# Designing a minibinder against a UTRA domain-containing protein

A phenylalanine in a loop marks the binding site on this UTRA domain-containing protein from Rhodobacterales, beside a surface of strands and helix. All structures and binding changes here are computed, with nothing measured at the bench.

Target sequence: MRILSATVERAHYARDFGQVEAQVALLVKDSSRPVPYIRRIFTVEPARGDEPLRQRLTESATALYLARFATPPEVQFKHAA

Starting binder: SEEELEKAFKRILEEYEEEFRKVAKRKGVSKKRLQKILDYITSVIGKIARNNSLSAEEYNKFLSRQFKDFEKLVQ

Predicted complex (target, then binder):
Amino acid sequence: MRILSATVERAHYARDFGQVEAQVALLVKDSSRPVPYIRRIFTVEPARGDEPLRQRLTESATALYLARFATPPEVQFKHAA
Amino acid sequence: SEEELEKAFKRILEEYEEEFRKVAKRKGVSKKRLQKILDYITSVIGKIARNNSLSAEEYNKFLSRQFKDFEKLVQ
């Protein structure tokens, strides 16, 4: 599985909380489909940080997407019908 | 199980909230502002946890960062 691009589509600055909420579109290529497809991930990052905000948002969204595959490494490959 | 996961999420959140209330008291944060911060964190983190099927470990990691950020915000 490969993430071809990550684009911040919608960003909202929650000023009272110093947080930027964003929807990130990940262009994903994996073996489940013949063409790349989009997954949209909501995430949040502090408005201020050591790295550029767009980078932190896209990295956070990528990590959240990948996390759904980290816990069940022993995917049940049965069954078969 | 799903039920055990929900219980773990609730316990983890309650522990972070309890510690943050102590920080807020020390920093003189009003009760109104404290409740707004807690409501915000609960809403945003809940959305992220539901949308991404987080494990208890991942949930704890995300909450830890969020509460640390808010500790800095109220200083």

The 75-residue binder meets the target with helices 2 and 3, reaching from that phenylalanine, F17, across target F42 and V44 to target L64. Each variant mutates the best design so far and is carried forward only if it ranks higher.

## Y40->M/Q66->V

In helix 2, binder Y40 lies against target A14, F17 and Q19 and hydrogen-bonds to E21; in helix 3, Q66 grazes target Q19 and V44. The variant ranks far lower. It has no reliable placement, plausibly for want of tyrosine's ring and hydroxyl, though neither mutation is isolated.

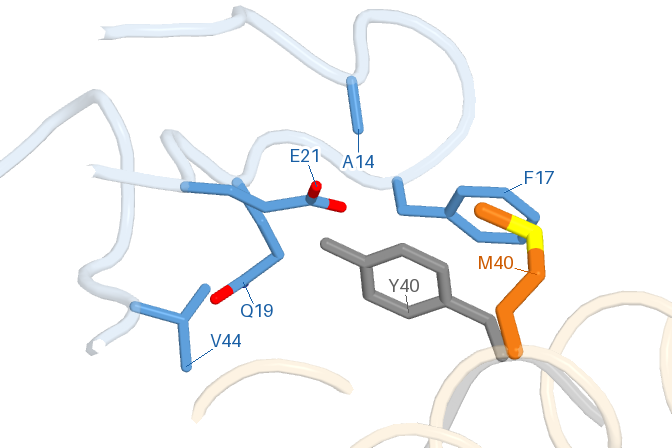
Y40->M overlaid on the earlier pose near target F17, Q19 and E21, with the old side chain gray, the new orange and target residues blue. These views use one predicted model apiece and draw its polar contacts as dashes; the text goes by what most predictions agree on, which may be fewer bonds.

## N52->D/F62->P/R65->P

Binder N52 and F62 touch target L64, while binder R65 brushes target E45. The modelled interface deteriorates sharply. No dependable pose emerges, possibly because prolines disrupt helix 3.

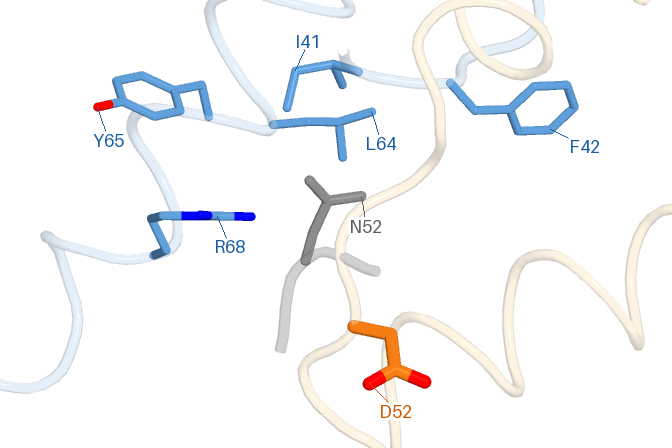
N52->D overlaid on the earlier pose near target F42, L64 and R68.

## I37->R/F62->I

Binder I37 rests against target F17, and binder F62 against target L64. This variant is inferior by the score. R37 adds a hydrogen bond to F17's backbone, but I62 has no steady contact, the pose shifts, and binder F70 and L73 leave F17. Lost hydrophobic packing probably outweighs the polar gains.

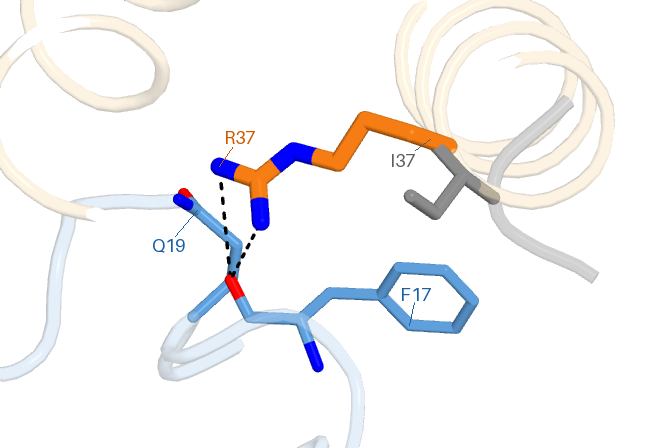
I37->R beside target F17 and Q19.

## V44->I/K47->R/S53->E

Binder V44 and K47 meet target V44 and F42 respectively; the binder's loop residue S53 has no steady partner. The ranking hardly moves. I44 reaches target E21, R47 forms a salt bridge with it, and E53's backbone hydrogen-bonds to target R68. Binder N52 leaves target L64 and binder F70 leaves target F17 and Q19, perhaps cancelling the gains.

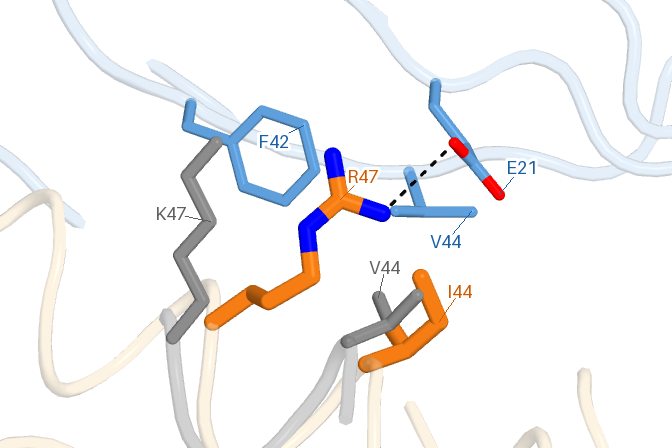
V44->I/K47->R with target E21, F42 and V44.

## V44->N/K47->A/N52->F

These helix 2 residues contact target V44, F42 and L64 respectively. The result is far inferior by the score, with no trustworthy pose. Polar asparagine and short alanine may cover this hydrophobic patch poorly, and phenylalanine may crowd it.

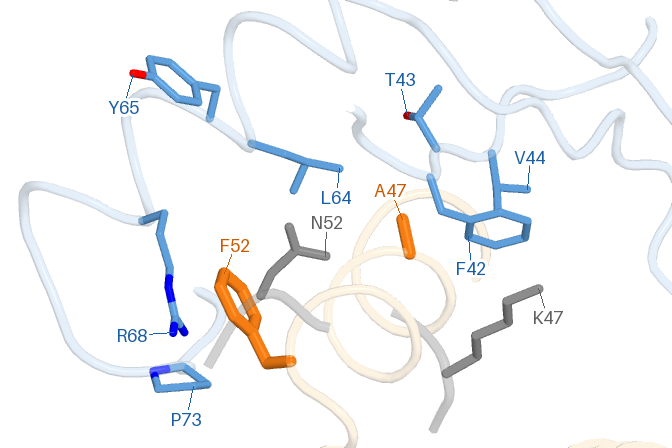
N52->F/K47->A near target F42, V44, L64 and R68.

## N52->D/F70->S/L73->E

Binder N52 touches target L64, while F70 and L73 in helix 3 flank target F17. The variant falls far lower in rank and cannot be placed reliably. Small or acidic side chains probably suit these nonpolar partners badly.

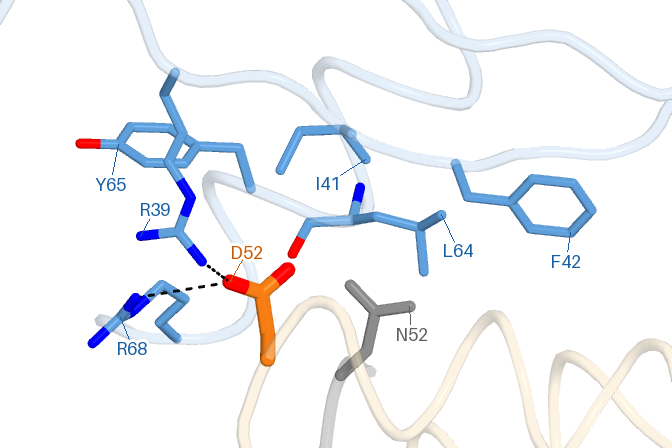
N52->D among target F42, L64 and R68.

## K47->R/L73->V

Binder K47 lies along target F42, and binder L73 against target F17. The modelled interface deteriorates greatly. R47 again forms a salt bridge with target E21, but V73 and binder F70 both lose F17, and binder N52 loses target L64. Valine may be too short here, and the bridge apparently cannot compensate.

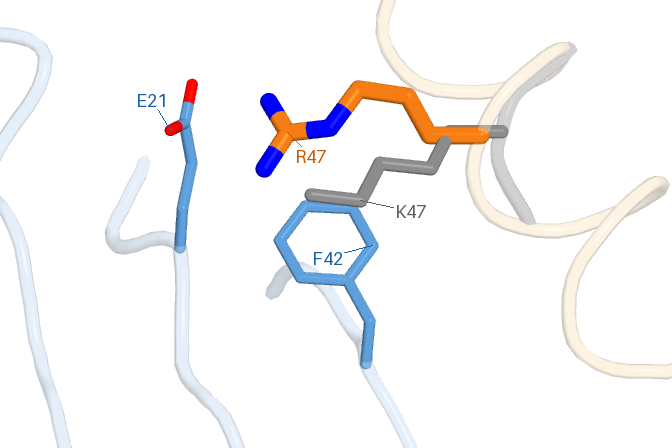
K47->R with target E21 and F42.

## Y40->F/F70->W/L73->R

All three original binder residues touch target F17. Their replacement ranks far lower, leaving the pose uncertain. F40 lacks the hydroxyl that bonds to target E21, and the larger W70 and R73 may fit poorly; these effects cannot be separated.

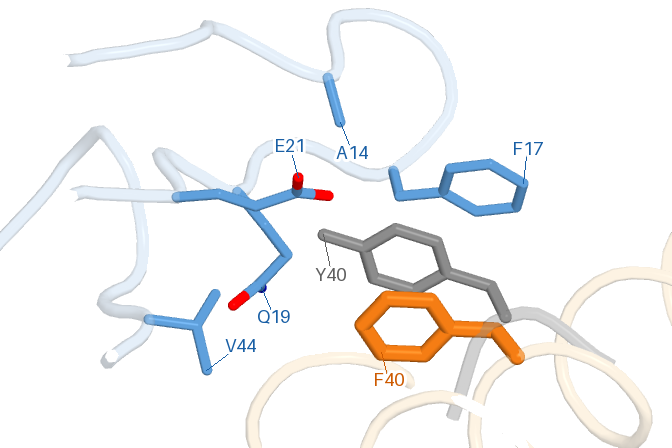
Y40->F overlaid on the earlier pose near target F17, Q19 and E21.

## Y40->S/I48->Q/F62->Y

Binder Y40 covers target A14, F17, Q19 and E21; binder I48 sits among target F42, T43 and L64, sharing the last with binder F62. By the score, the variant is far inferior. No credible pose results, plausibly because a ring disappears and hydrophobic contacts turn more polar.

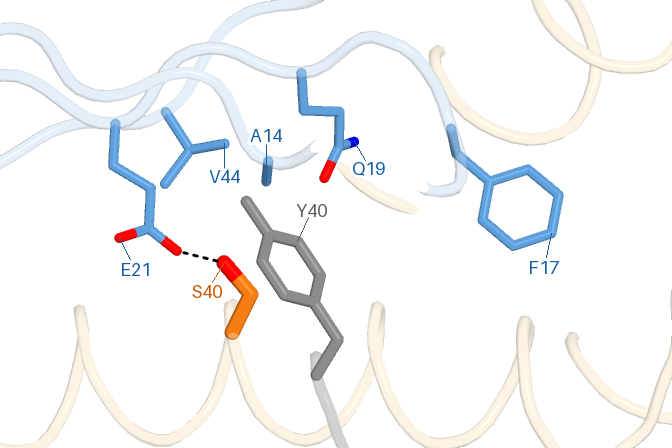
Y40->S near target A14, F17, Q19 and E21.

## N51->E/L73->Q

The backbone of binder N51 hydrogen-bonds to target R68, and binder L73 touches target F17. The modelled interface improves, and both mutations are carried forward. E51 only skims target F42 and R68, but Q73 hydrogen-bonds to F17's backbone. Binder R33 and D69 gain hydrogen bonds to target D16's backbone and Q19 respectively. A better-held target loop may explain the gain, though neither mutation is tested alone.

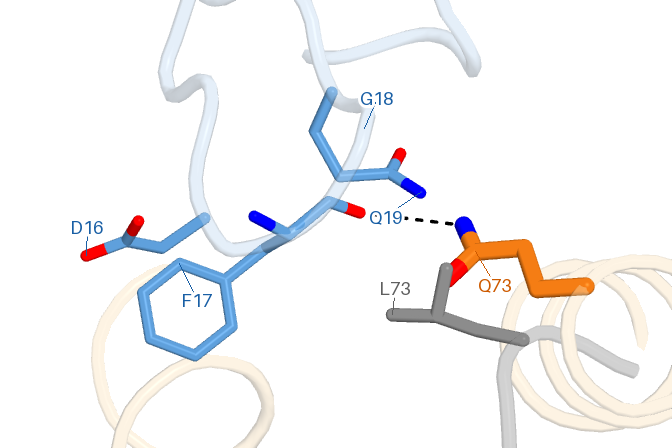
L73->Q beside target D16, F17, G18 and Q19.

## K36->Q/F62->W

Binder K36 lies against target F17, and binder F62 against target L64. The variant ranks far below the best design so far. Q36 scarcely reaches F17; W62 keeps L64, but binder V44 loses a recently gained contact with target F42. Reduced cover of F17 and tryptophan's bulk could both contribute.

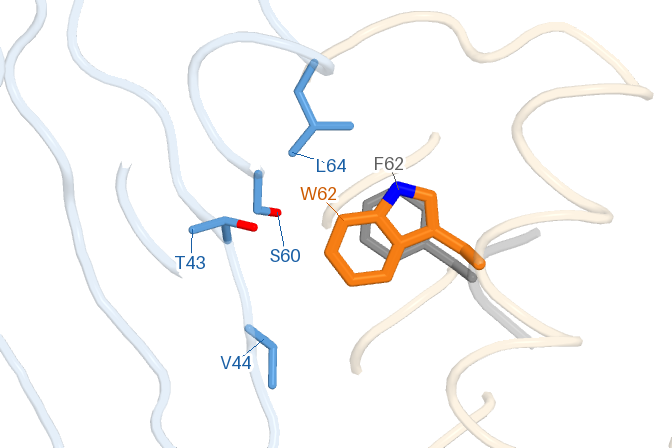
F62->W near target T43, V44, S60 and L64.

## E2->D/K36->I

In helix 1, binder E2 has no steady partner, while binder K36 touches target F17. The pair is inferior by the score. I36 still meets F17 and D2 stays free, so the contacts do not explain the decline.

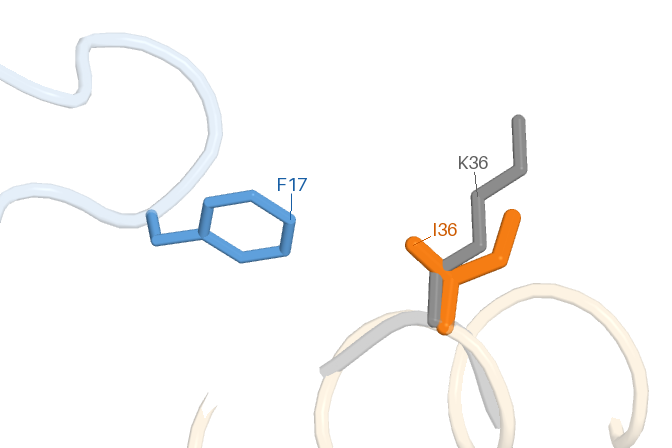
K36->I beside target F17.

## K27->L/R65->K/D69->E

Binder K27 is off the interface in helix 1. In helix 3, R65 grazes target E45 and S60, and D69 hydrogen-bonds to target Q19 and touches P46. This variant ranks higher and becomes the best design so far. K65 forms a salt bridge with E45, E69 keeps P46 but loses the hydrogen bond, and L27 remains uninvolved. The charge pair is a plausible, unisolated cause.

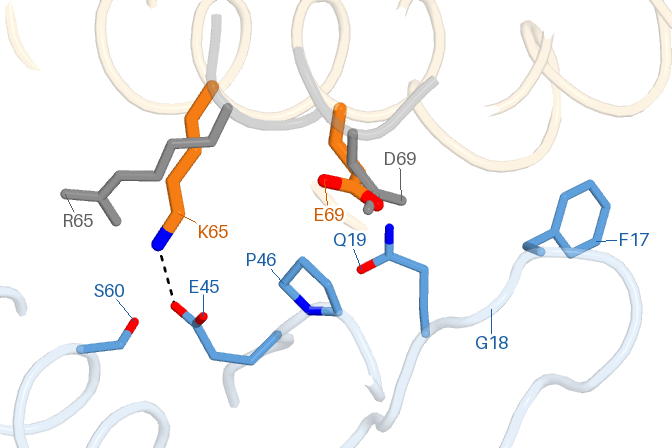
D69->E/R65->K near target Q19, E45, P46 and S60.

## V44->M/E58->R

Binder V44 faces target V44, and E58 in helix 3 touches target A67. A large deterioration of the modelled interface follows. M44 keeps its partner, R58 has no steady one, and the pose shifts. Extra length or reversed charge may unsettle the fit.

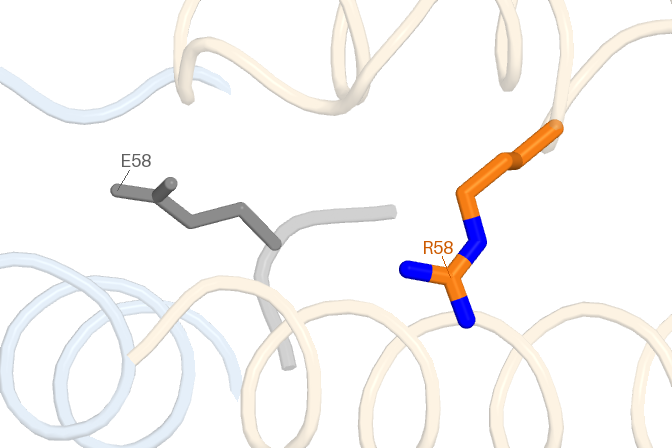
E58->R with the old binder overlaid on the new pose and no target residue close enough to draw.

## E58->L/S64->A/K72->R

Of these helix 3 residues, only E58 has a steady contact, with target A67. The score is essentially unchanged. L58 meets target L64, A64 stays free, and R72 lies against target R48, where repulsion may offset the added packing.

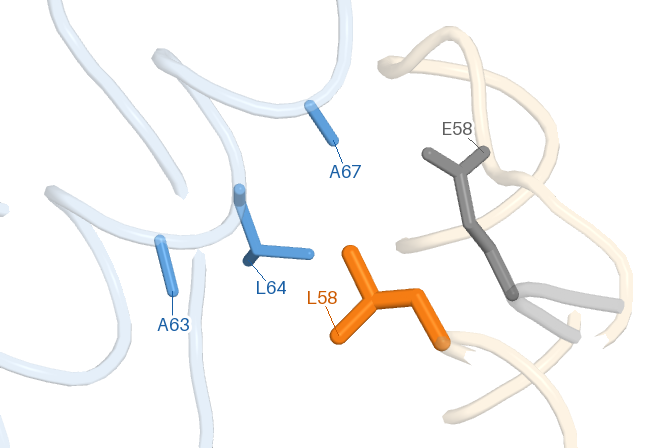
E58->L near target A63, L64 and A67.

## L34->T/K47->R

Binder L34 makes no lasting target contact, while binder K47 touches target F42. The variant ranks about level. R47 keeps F42, this time without a salt bridge, suggesting that either long side chain serves. Elsewhere, a new hydrogen bond to target Q76 may balance contacts lost with target V44 and R68.

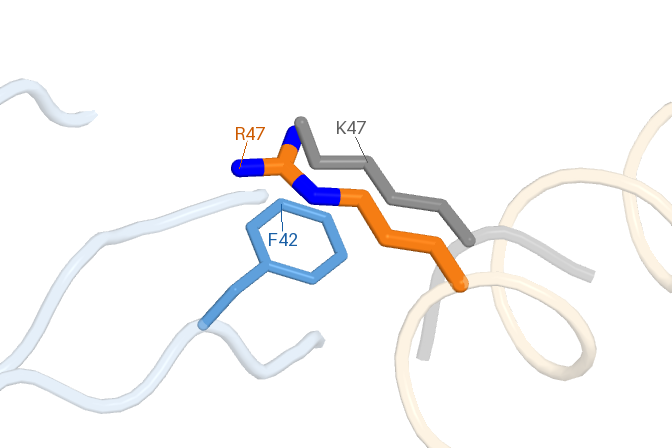
K47->R beside target F42.

## E51->K/L54->I/F70->V

In the best design so far, E51's backbone hydrogen-bonds to target R68, loop residue L54 brushes target L64, and F70 touches target F17. The variant proves far inferior by the score. K51 moves to target F42, I54 changes little, and V70 and binder K36 both lose F17. Removing the ring and placing positive charge near R68 may each hurt.

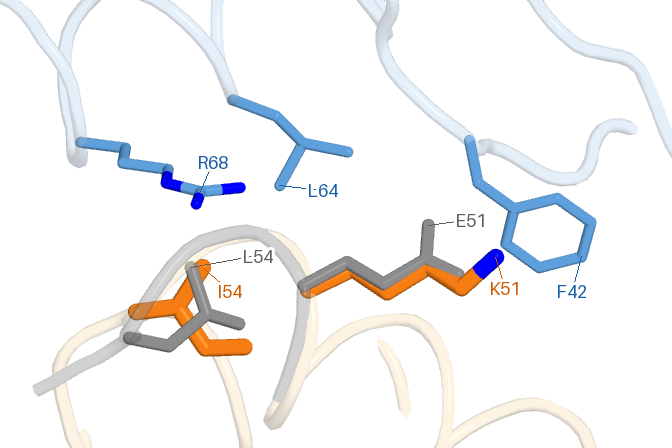
E51->K/L54->I near target F42, L64 and R68.

## K36->R/V44->I

Binder K36 and V44 contact target F17 and V44 respectively. The modelled interface holds about steady. R36 keeps F17 and I44 adds target E21 and F42, but hydrogen bonds to target D16 and R68 disappear, perhaps making an even trade.

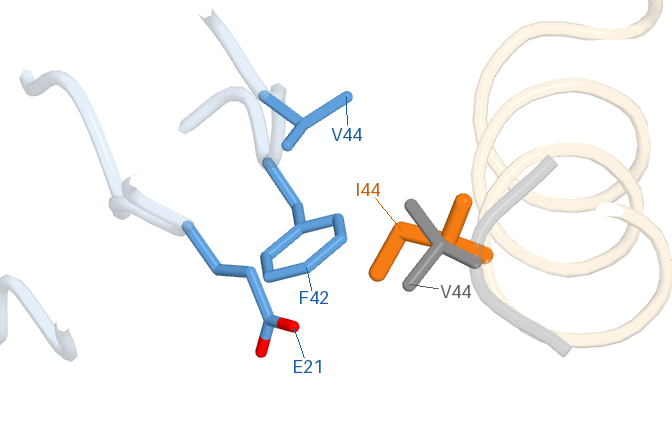
V44->I with target E21, F42 and V44.

## What the predictions favor

The best design overall carries K27->L/N51->E/R65->K/D69->E/L73->Q. It ranks far higher than the start, and its interface is predicted with confidence.

Final binder: SEEELEKAFKRILEEYEEEFRKVAKRLGVSKKRLQKILDYITSVIGKIARENSLSAEEYNKFLSKQFKEFEKQVQ

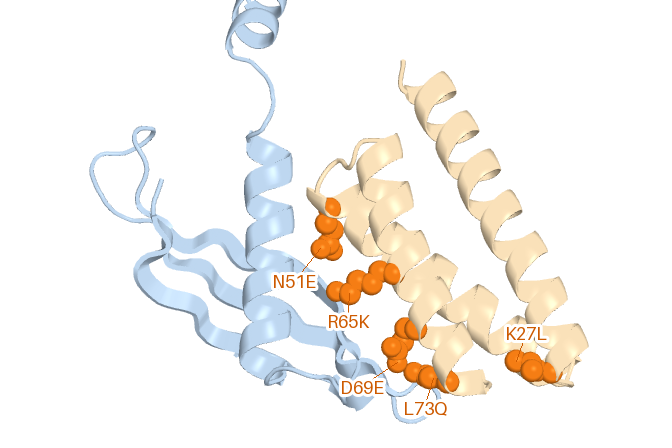
The final complex, with the target pale blue, the binder pale orange and side chains that differ from the start as orange spheres.

Because every variant combines mutations, preferences at single positions are inferences. The predictions favor surrounding target F17 with binder Y40, which also hydrogen-bonds to target E21, along with phenylalanine at 70 and lysine or arginine at 36. Binder R33 and Q73 add hydrogen bonds to that loop's backbone.

Across target F42, V44 and L64, they favor a binder with valine or isoleucine at 44, lysine or arginine at 47, and I48, N52 and F62 retained. At the edge, binder K65 supplies a positive partner for target E45.

They disfavor combinations that uncover F17, replace binder Y40 or F62, put prolines in helix 3, or make the hydrophobic center polar. An added salt bridge or hydrogen bond does not reliably repay lost packing.